Mutating a minibinder against a SnoaL-like protein

The binder covers a largely hydrophobic surface of a SnoaL-like domain-containing protein from Alphaproteobacteria. Strands and neighboring helices of the target present methionine, leucine, isoleucine and phenylalanine side chains, with a few charged residues among them.

Target sequence: MSKGDAQGIVDLFAPDGVIFDPVGSQERRGKELFDFFQGSFEAMGGFIEMRLEGEVRIAGDYGAAAFVARMTIDGQDMIVETLDVMKFDENGKIASTHNYWGATNVKAGRKPEKLA

Starting binder, 73 residues: MVELPDSFKSTKELVESVEEALERAGIKDEEELYEFLEELGEFLYERGYSMFQIKLAFFAGAKLFDKLKRKAA

Predicted complex (target, then binder):
């Protein structure tokens, strides 16, 4: 099970794969990619649920989707909204992912009841 | 309905597993696709798959459905 395993996530990327998270920050690849995922696991208290917001858009080698995740950060329940655009290589690995989110997309205590 | 391994050896195995599960489900339209994806997401986070692996699983399912719809046209 690859839960919380930073190397397992890196293996989903192409050898020269890159992440922008959030978009507007410096790209991360190689060791920086590993360190990013390792650090994110250490910062999060618990992952509770993840849902799609709307449909996934597929165009050529690209996919775009919006997500709503509920998680615990520093002992507080948080709702995190992102819009991710991924490009896949010929082997189905991630060549790049551009994850759009900012301060207005991190919200305390919001319930996902509008999906239920 | 959603039958996936406890772990994956590679990105290809993850994608193949999701694709096989989607094909076995016999998805005909977008409503069924998103019911499948909702079940897939719940299956994955309940079993402790990472948030990013769940995102990739959603993309993989949607990509396959799009491919199948294009071939049917």
């Amino acid at each position: 099970m690859s839960k919380g395993d930073a190397q397992g996530i890196v293996d989903l990327f192409a050898p020269d794969g890159v992440i922008f998270d959030p978009v507007g920050s410096q790209e991360r690849r190689g060791k920086e990619l590993f360190d990013f995922f390792q650090g994110s696991f250490e910062a999060m208290g618990g992952f509770i649920e993840m849902r799609l917001e709307g449909e996934v858009r597929i165009a050529g080698d690209y996919g775009a989707a919006a997500f709503v995740a509920r998680m615990t950060i520093d002992g507080q329940d948080m709702i995190v909204e992102t819009l991710d655009v991924m490009k896949f290589d010929e082997n189905g690995k991630i060549a790049s992912t551009h994850n759009y989110w900012g301060a207005t997309n991190v919200k305390a205590g919001r319930k996902p009841e509008k999906l239920a | 309905m959603v039958e996936l391994p406890d772990s994956f050896k590679s990105t290809k195995e993850l994608v193949e597993s999701v694709e096989e599960a989607l094909e076995r489900a016999g998805i005909k339209d977008e409503e069924e696709l998103y019911e499948f994806l909702e079940e897939l997401g719940e299956f994955l986070y309940e079993r402790g798959y990472s948030m990013f692996q769940i995102k990739l699983a959603f993309f993989a399912g949607a990509k396959l459905f799009d491919k199948l719809k294009r071939k049917a046209a």

All structures and outcomes here come from computer prediction, and none has been measured. The binder meets the target mainly through its second and third helices. Each variant is made from and compared with the template, meaning the best design so far.

1. What does L56P + F59W do? In binder helix 3, Leu56 grazes target Leu12 and Ile94, while Phe59 covers target Val56, Gly63 to Ala65, Phe67, Met86 and Phe88. Result: The variant ranks far lower, and the template stays. It cannot be placed reliably, so its contacts are unknown. Proline may break the helix, and tryptophan may be too large for the site.

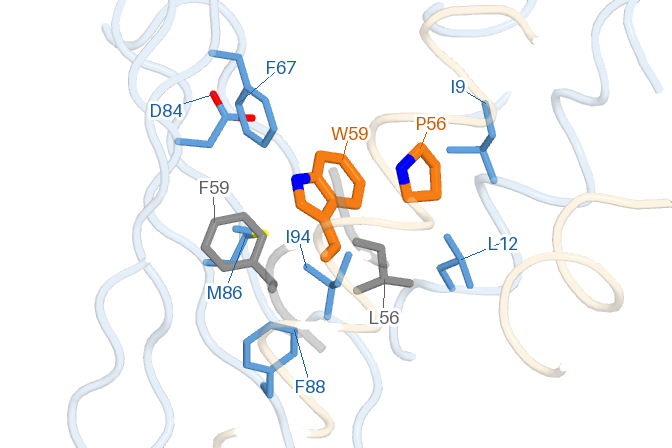
L56P + F59W near target Leu12, Met86 and Phe88, with old side chains gray, new ones orange and target residues blue. Each close-up shows one of several predicted models, with close polar atoms joined by dashes; a bond that most other predictions lack is treated as absent in the text.

2. How does E38Y + I54L + K55I fare? Binder Glu38, in helix 2, forms a salt bridge with target Arg51. In helix 3, Ile54 touches target Phe47 and Met50, while Lys55 lies against target Met50 and Phe67 and pairs with Asp84. Result: The set is predicted to be strongly deleterious. No dependable binding arrangement emerges, plausibly because neither replacement can form a salt bridge.

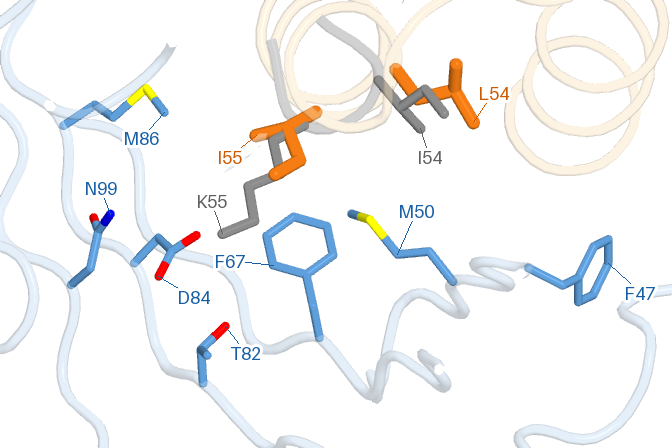
I54L + K55I beside target Met50, Phe67 and Asp84.

3. What follows from F58Y + K63R + L64K in helix 3? Binder Phe58 rests on target Met50, Leu52 and Phe67, Lys63 meets target Phe88, and Leu64 has no lasting contact. Result: This variant ranks higher and becomes the template. Tyr58 keeps target Leu52 and Phe67, Arg63 keeps target Phe88, and Lys64 remains unengaged. These contacts do not explain the gain.

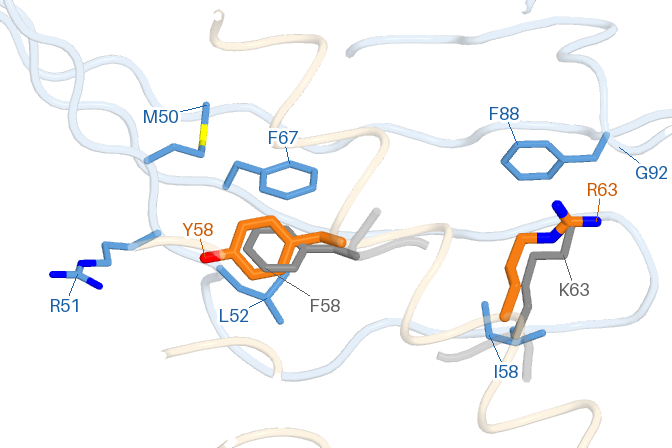
F58Y + K63R with target Leu52, Phe67 and Phe88.

4. Where does R47P + I54V + L56V rank? Binder Arg47, in helix 2, brushes target Lys3, while binder Ile54 and Leu56 touch target Met50 and Met86, respectively. Result: It comes out behind in the prediction. Pro47 has no stable partner, Val54 retains target Met50, and Val56 shifts to target Leu12. Hydrogen bonds from binder Tyr34 and Lys55 to the target disappear, suggesting that the proline or the shorter side chains disturb how the helices sit.

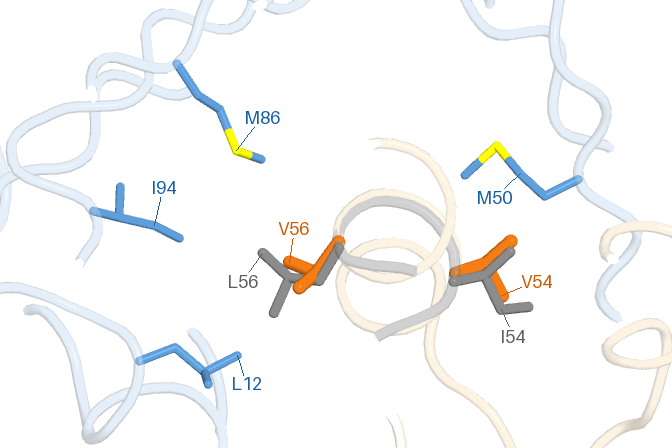
I54V + L56V with target Leu12, Met50 and Met86.

5. What is the effect of R47K + R63S? Binder Arg47 lightly touches target Lys3, and Arg63 lies against target Phe88. Result: The pair is computed to be unfavorable. Lys47 behaves much like the arginine, but Ser63 leaves target Phe88 and only skims Ile58. Binder Lys55 also loses its hydrogen bond to target Thr82. Serine is probably too short to cover the aromatic ring.

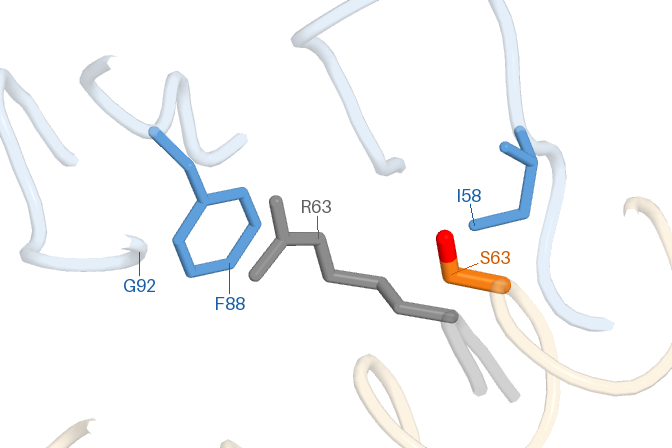
R63S near target Ile58 and Phe88.

6. How does Y45N + Y58V compare? Binder Tyr45, in helix 2, lies across target Phe47, Ile48 and Glu49, and Tyr58 contacts target Leu52 and Phe67. Result: The variant is predicted to bind more tightly and is the new template. Asn45 touches target Glu49 and hydrogen-bonds to the backbone of Met50, while Val58 keeps the tyrosine's partners. A small amide may suit this exposed strand backbone, and a ring seems unnecessary at position 58, though the effects are not separated.

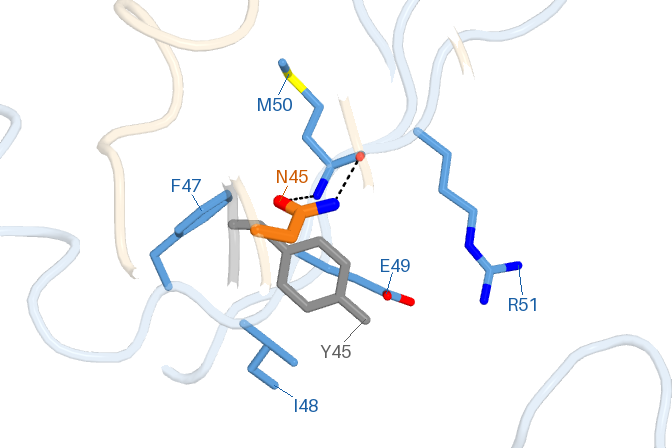
Y45N alongside target Ile48, Glu49 and Met50.

7. What happens with S50V + F59M? Binder Ser50, in the loop before helix 3, touches target Phe41, and Phe59 occupies the patch around target Gly63 to Ala65. Result: Weaker binding is predicted. Val50 still meets target Phe41, but Met59 retains only target Gly63, Met86 and Phe88. A flexible chain likely covers this patch less fully than a flat ring.

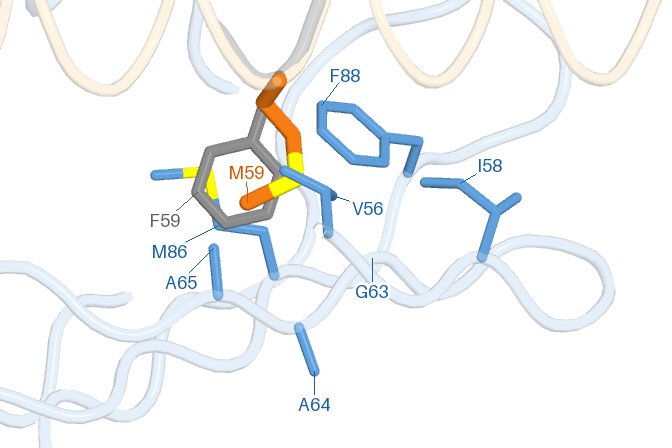
F59M among target Gly63, Ala65, Met86 and Phe88.

8. What does G41I + I54V bring? Binder Gly41, in helix 2, makes no persistent contact, and Ile54 touches target Phe47 and Met50. Result: The pair is predicted to be beneficial, and both mutations enter the template. Ile41 reaches target Met50 and Leu52, Val54 keeps target Met50, and binder Tyr34 regains its hydrogen bond to the backbone of target Val56. The added hydrophobic packing at position 41 is a plausible reason, but neither mutation is tested alone.

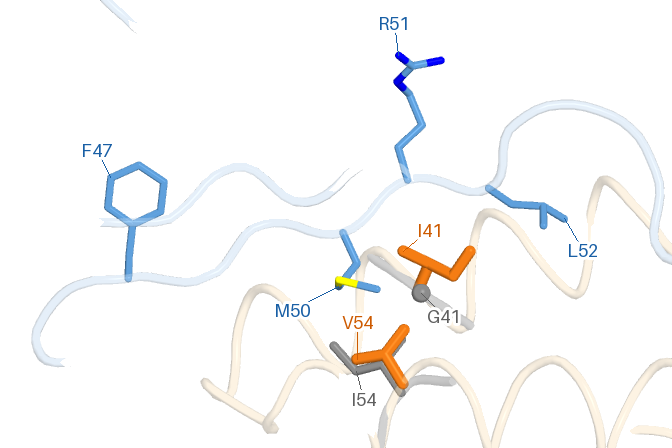
G41I + I54V beside target Met50 and Leu52.

9. How does E30N + F52Y turn out? Binder Glu30, in helix 2, sits near the like charge of target Glu55. Phe52, in helix 3, nestles among target Ile9, Phe13, Phe37, Met86 and Ile94. Result: The change is predicted to be neutral, and the template is kept. Asn30 has no regular contact, while Tyr52 hydrogen-bonds to target Asp21 and touches Phe36 and Phe37. The new bond and reduced repulsion may offset lost hydrophobic packing.

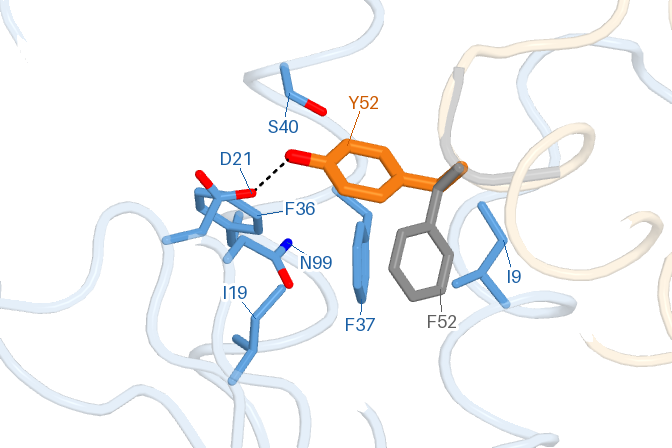
F52Y with target Asp21, Phe36 and Phe37.

10. What comes of L56N + A62S in helix 3? Binder Leu56 contacts target Met86 and Ile94, and Ala62 sits against target Val56 and Ile58. Result: The variant ranks lower. Asn56 moves to target Leu12, while Ser62 keeps the alanine's neighbors. Both put polar groups against nonpolar surface, which probably offers little in return for the water they shed.

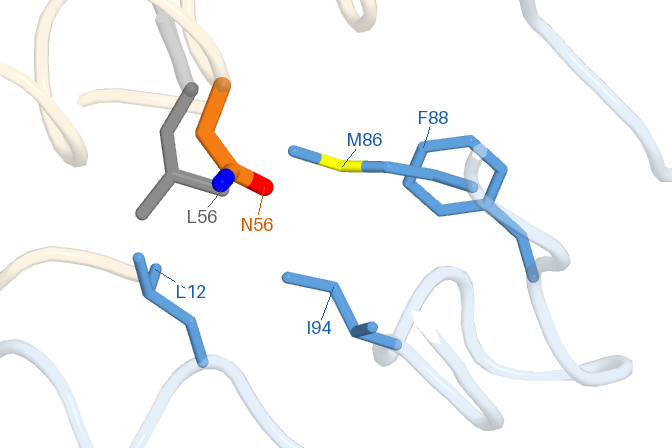
L56N near target Leu12, Met86 and Ile94.

11. Where does S50V + V58H + F59A land? Binder Ser50 meets target Phe41, Val58 touches target Leu52 and Phe67, and Phe59 spans the patch between target Val56 and Phe88. Result: It falls far behind in the prediction, with no trustworthy placement from which to read contacts. Alanine probably leaves a gap where the ring sits, and histidine may be too polar for its neighbors.

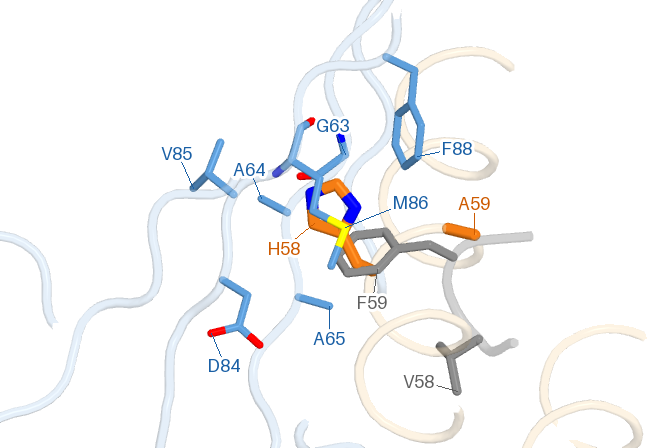
V58H + F59A laid onto the template's pose, near target Ala65, Met86 and Phe88.

12. What does N45E + M51V + K55F do? Binder Asn45 bonds to the backbone of target Met50, and Met51, in helix 3, touches target Met50, Ala69 and Met71. Binder Lys55 pairs with target Asp84 and hydrogen-bonds to Thr82. Result: The combination is computed to be unfavorable. Glu45 keeps the backbone bond, Val51 trades target Ala69 for Ile48, and Phe55 lies against target Asp84 without the lysine's polar bonds. Leaving that acid unpaired may be costly, as may placing Glu45 beside target Glu49.

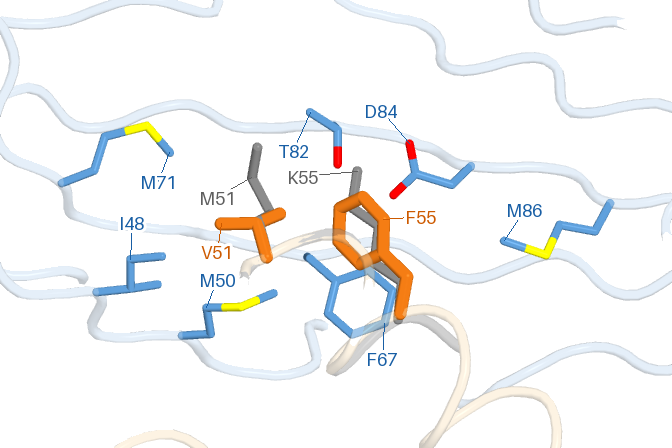
M51V + K55F with target Met50, Met71, Thr82 and Asp84.

13. How does Y34I + A62Y + R63Y fare? Binder Tyr34, in helix 2, touches target Leu52 and Glu55 and bonds to the Val56 backbone. Binder Ala62 meets target Val56 and Ile58, and Arg63 meets target Phe88. Result: Much weaker binding is predicted. Ile34 keeps only target Glu55, Tyr62 takes over the backbone bond, and Tyr63 stays on target Phe88. The loss of Tyr34 and crowding at position 62 may contribute, but the contacts only partly explain so large a drop.

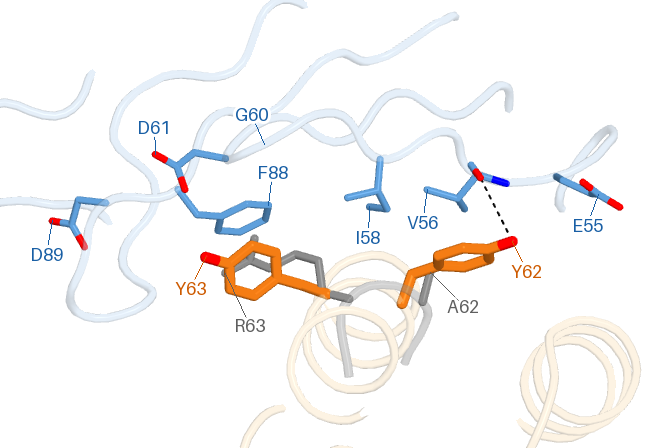
A62Y + R63Y beside target Val56, Ile58 and Phe88.

14. What is the effect of K55F + F59W? Binder Lys55 bonds to target Thr82 and Asp84, and Phe59 covers target Gly63 to Ala65 and their neighbors. Result: The variant ranks far lower. Phe55 touches target Phe67, Asp84 and Met86 without a salt bridge, and Trp59 exchanges target Phe67 for Ile58. Binder Phe52 loses target Ile9, Phe13 and Met86, suggesting that the added bulk displaces helix 3.

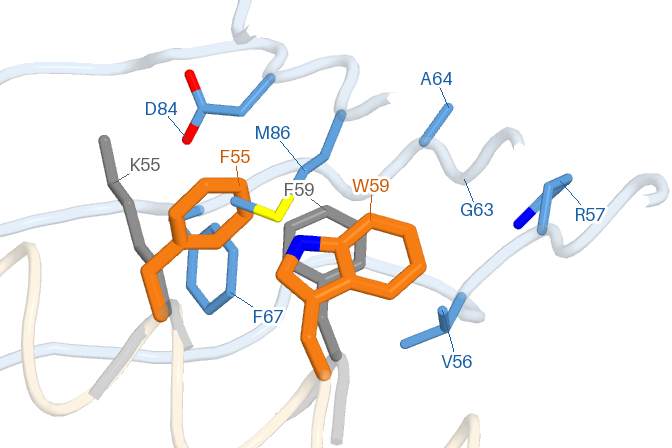
K55F + F59W among target Val56, Phe67, Asp84 and Met86.

15. How does S50A + L56F compare? Binder Ser50 rests on target Phe41, and Leu56 on target Met86 and Ile94. Result: The pair is predicted to be deleterious. Ala50 adds target Ile9, and Phe56 reaches target Leu12, Phe88 and Ile94. Binder Phe52, however, gives up target Phe13 and Ile94 for Ile19, so the new ring may compete with it for space.

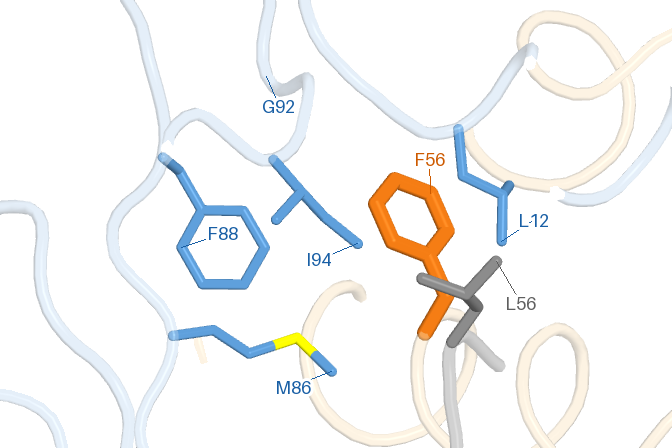
L56F near target Leu12, Phe88 and Ile94.

16. What happens with I41G + M51P + K69Q? Binder Ile41 covers target Met50 and Leu52, Met51 touches target Met50, Ala69 and Met71, and Lys69, in helix 3, has no stable partner. Result: The set is computed to be strongly unfavorable. Gly41 and Gln69 make no lasting contact, Pro51 touches target Met44 and Met50, and binder Tyr34 loses its hydrogen bond. Lost packing and the poor helix-forming tendencies of glycine and proline are likely causes.

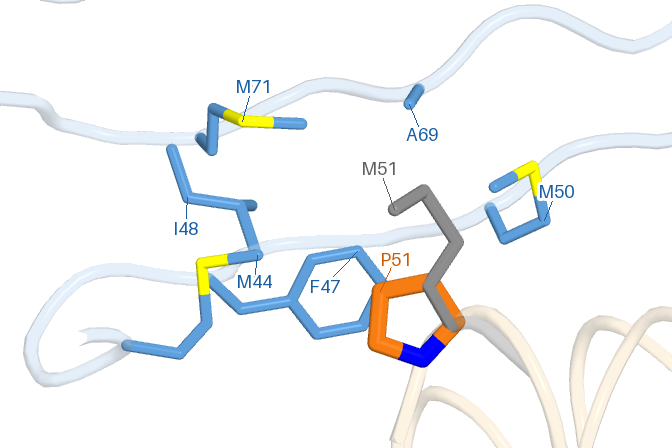
M51P with target Met44, Met50, Ala69 and Met71.

The best design overall is variant 8, which differs from the start by G41I + Y45N + I54V + F58V + K63R + L64K. It ranks far higher than the starting binder, and its interface is predicted with confidence.

Final sequence: MVELPDSFKSTKELVESVEEALERAGIKDEEELYEFLEELIEFLNERGYSMFQVKLAVFAGARKFDKLKRKAA

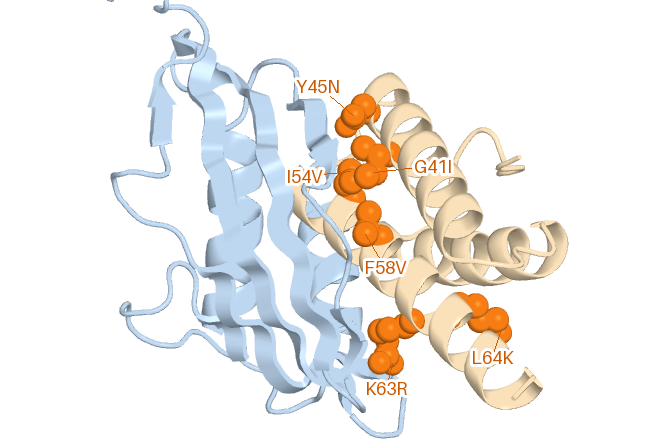
The final complex, with the target pale blue, the binder pale orange and side chains that differ from the start as orange spheres.

The predictions favor a binder whose helix 3 carries the interface with closely fitted hydrophobic side chains: Phe59 over target Gly63 to Ala65, Phe52 among target Ile9, Phe13 and Phe37, Leu56 beside target Met86, and Met51 against target Met71. Binder Lys55 supplies a positive charge for target Asp84. Valine suffices at binder positions 54 and 58, and tyrosine appears tolerated at 52. Position 62 seems to suit a small nonpolar residue, and 63 a long one that reaches target Phe88.

On helix 2, the predictions favor hydrophobic Ile41 over target Met50 and Leu52, with Tyr34 and Asn45 hydrogen-bonding to the target backbone. They disfavor variants with proline in the helices, a hydrophobic replacement for Lys55, larger or smaller residues at 56 and 59, or polar ones at 56 and 62. Because every variant combines mutations, each single-position preference remains an inference.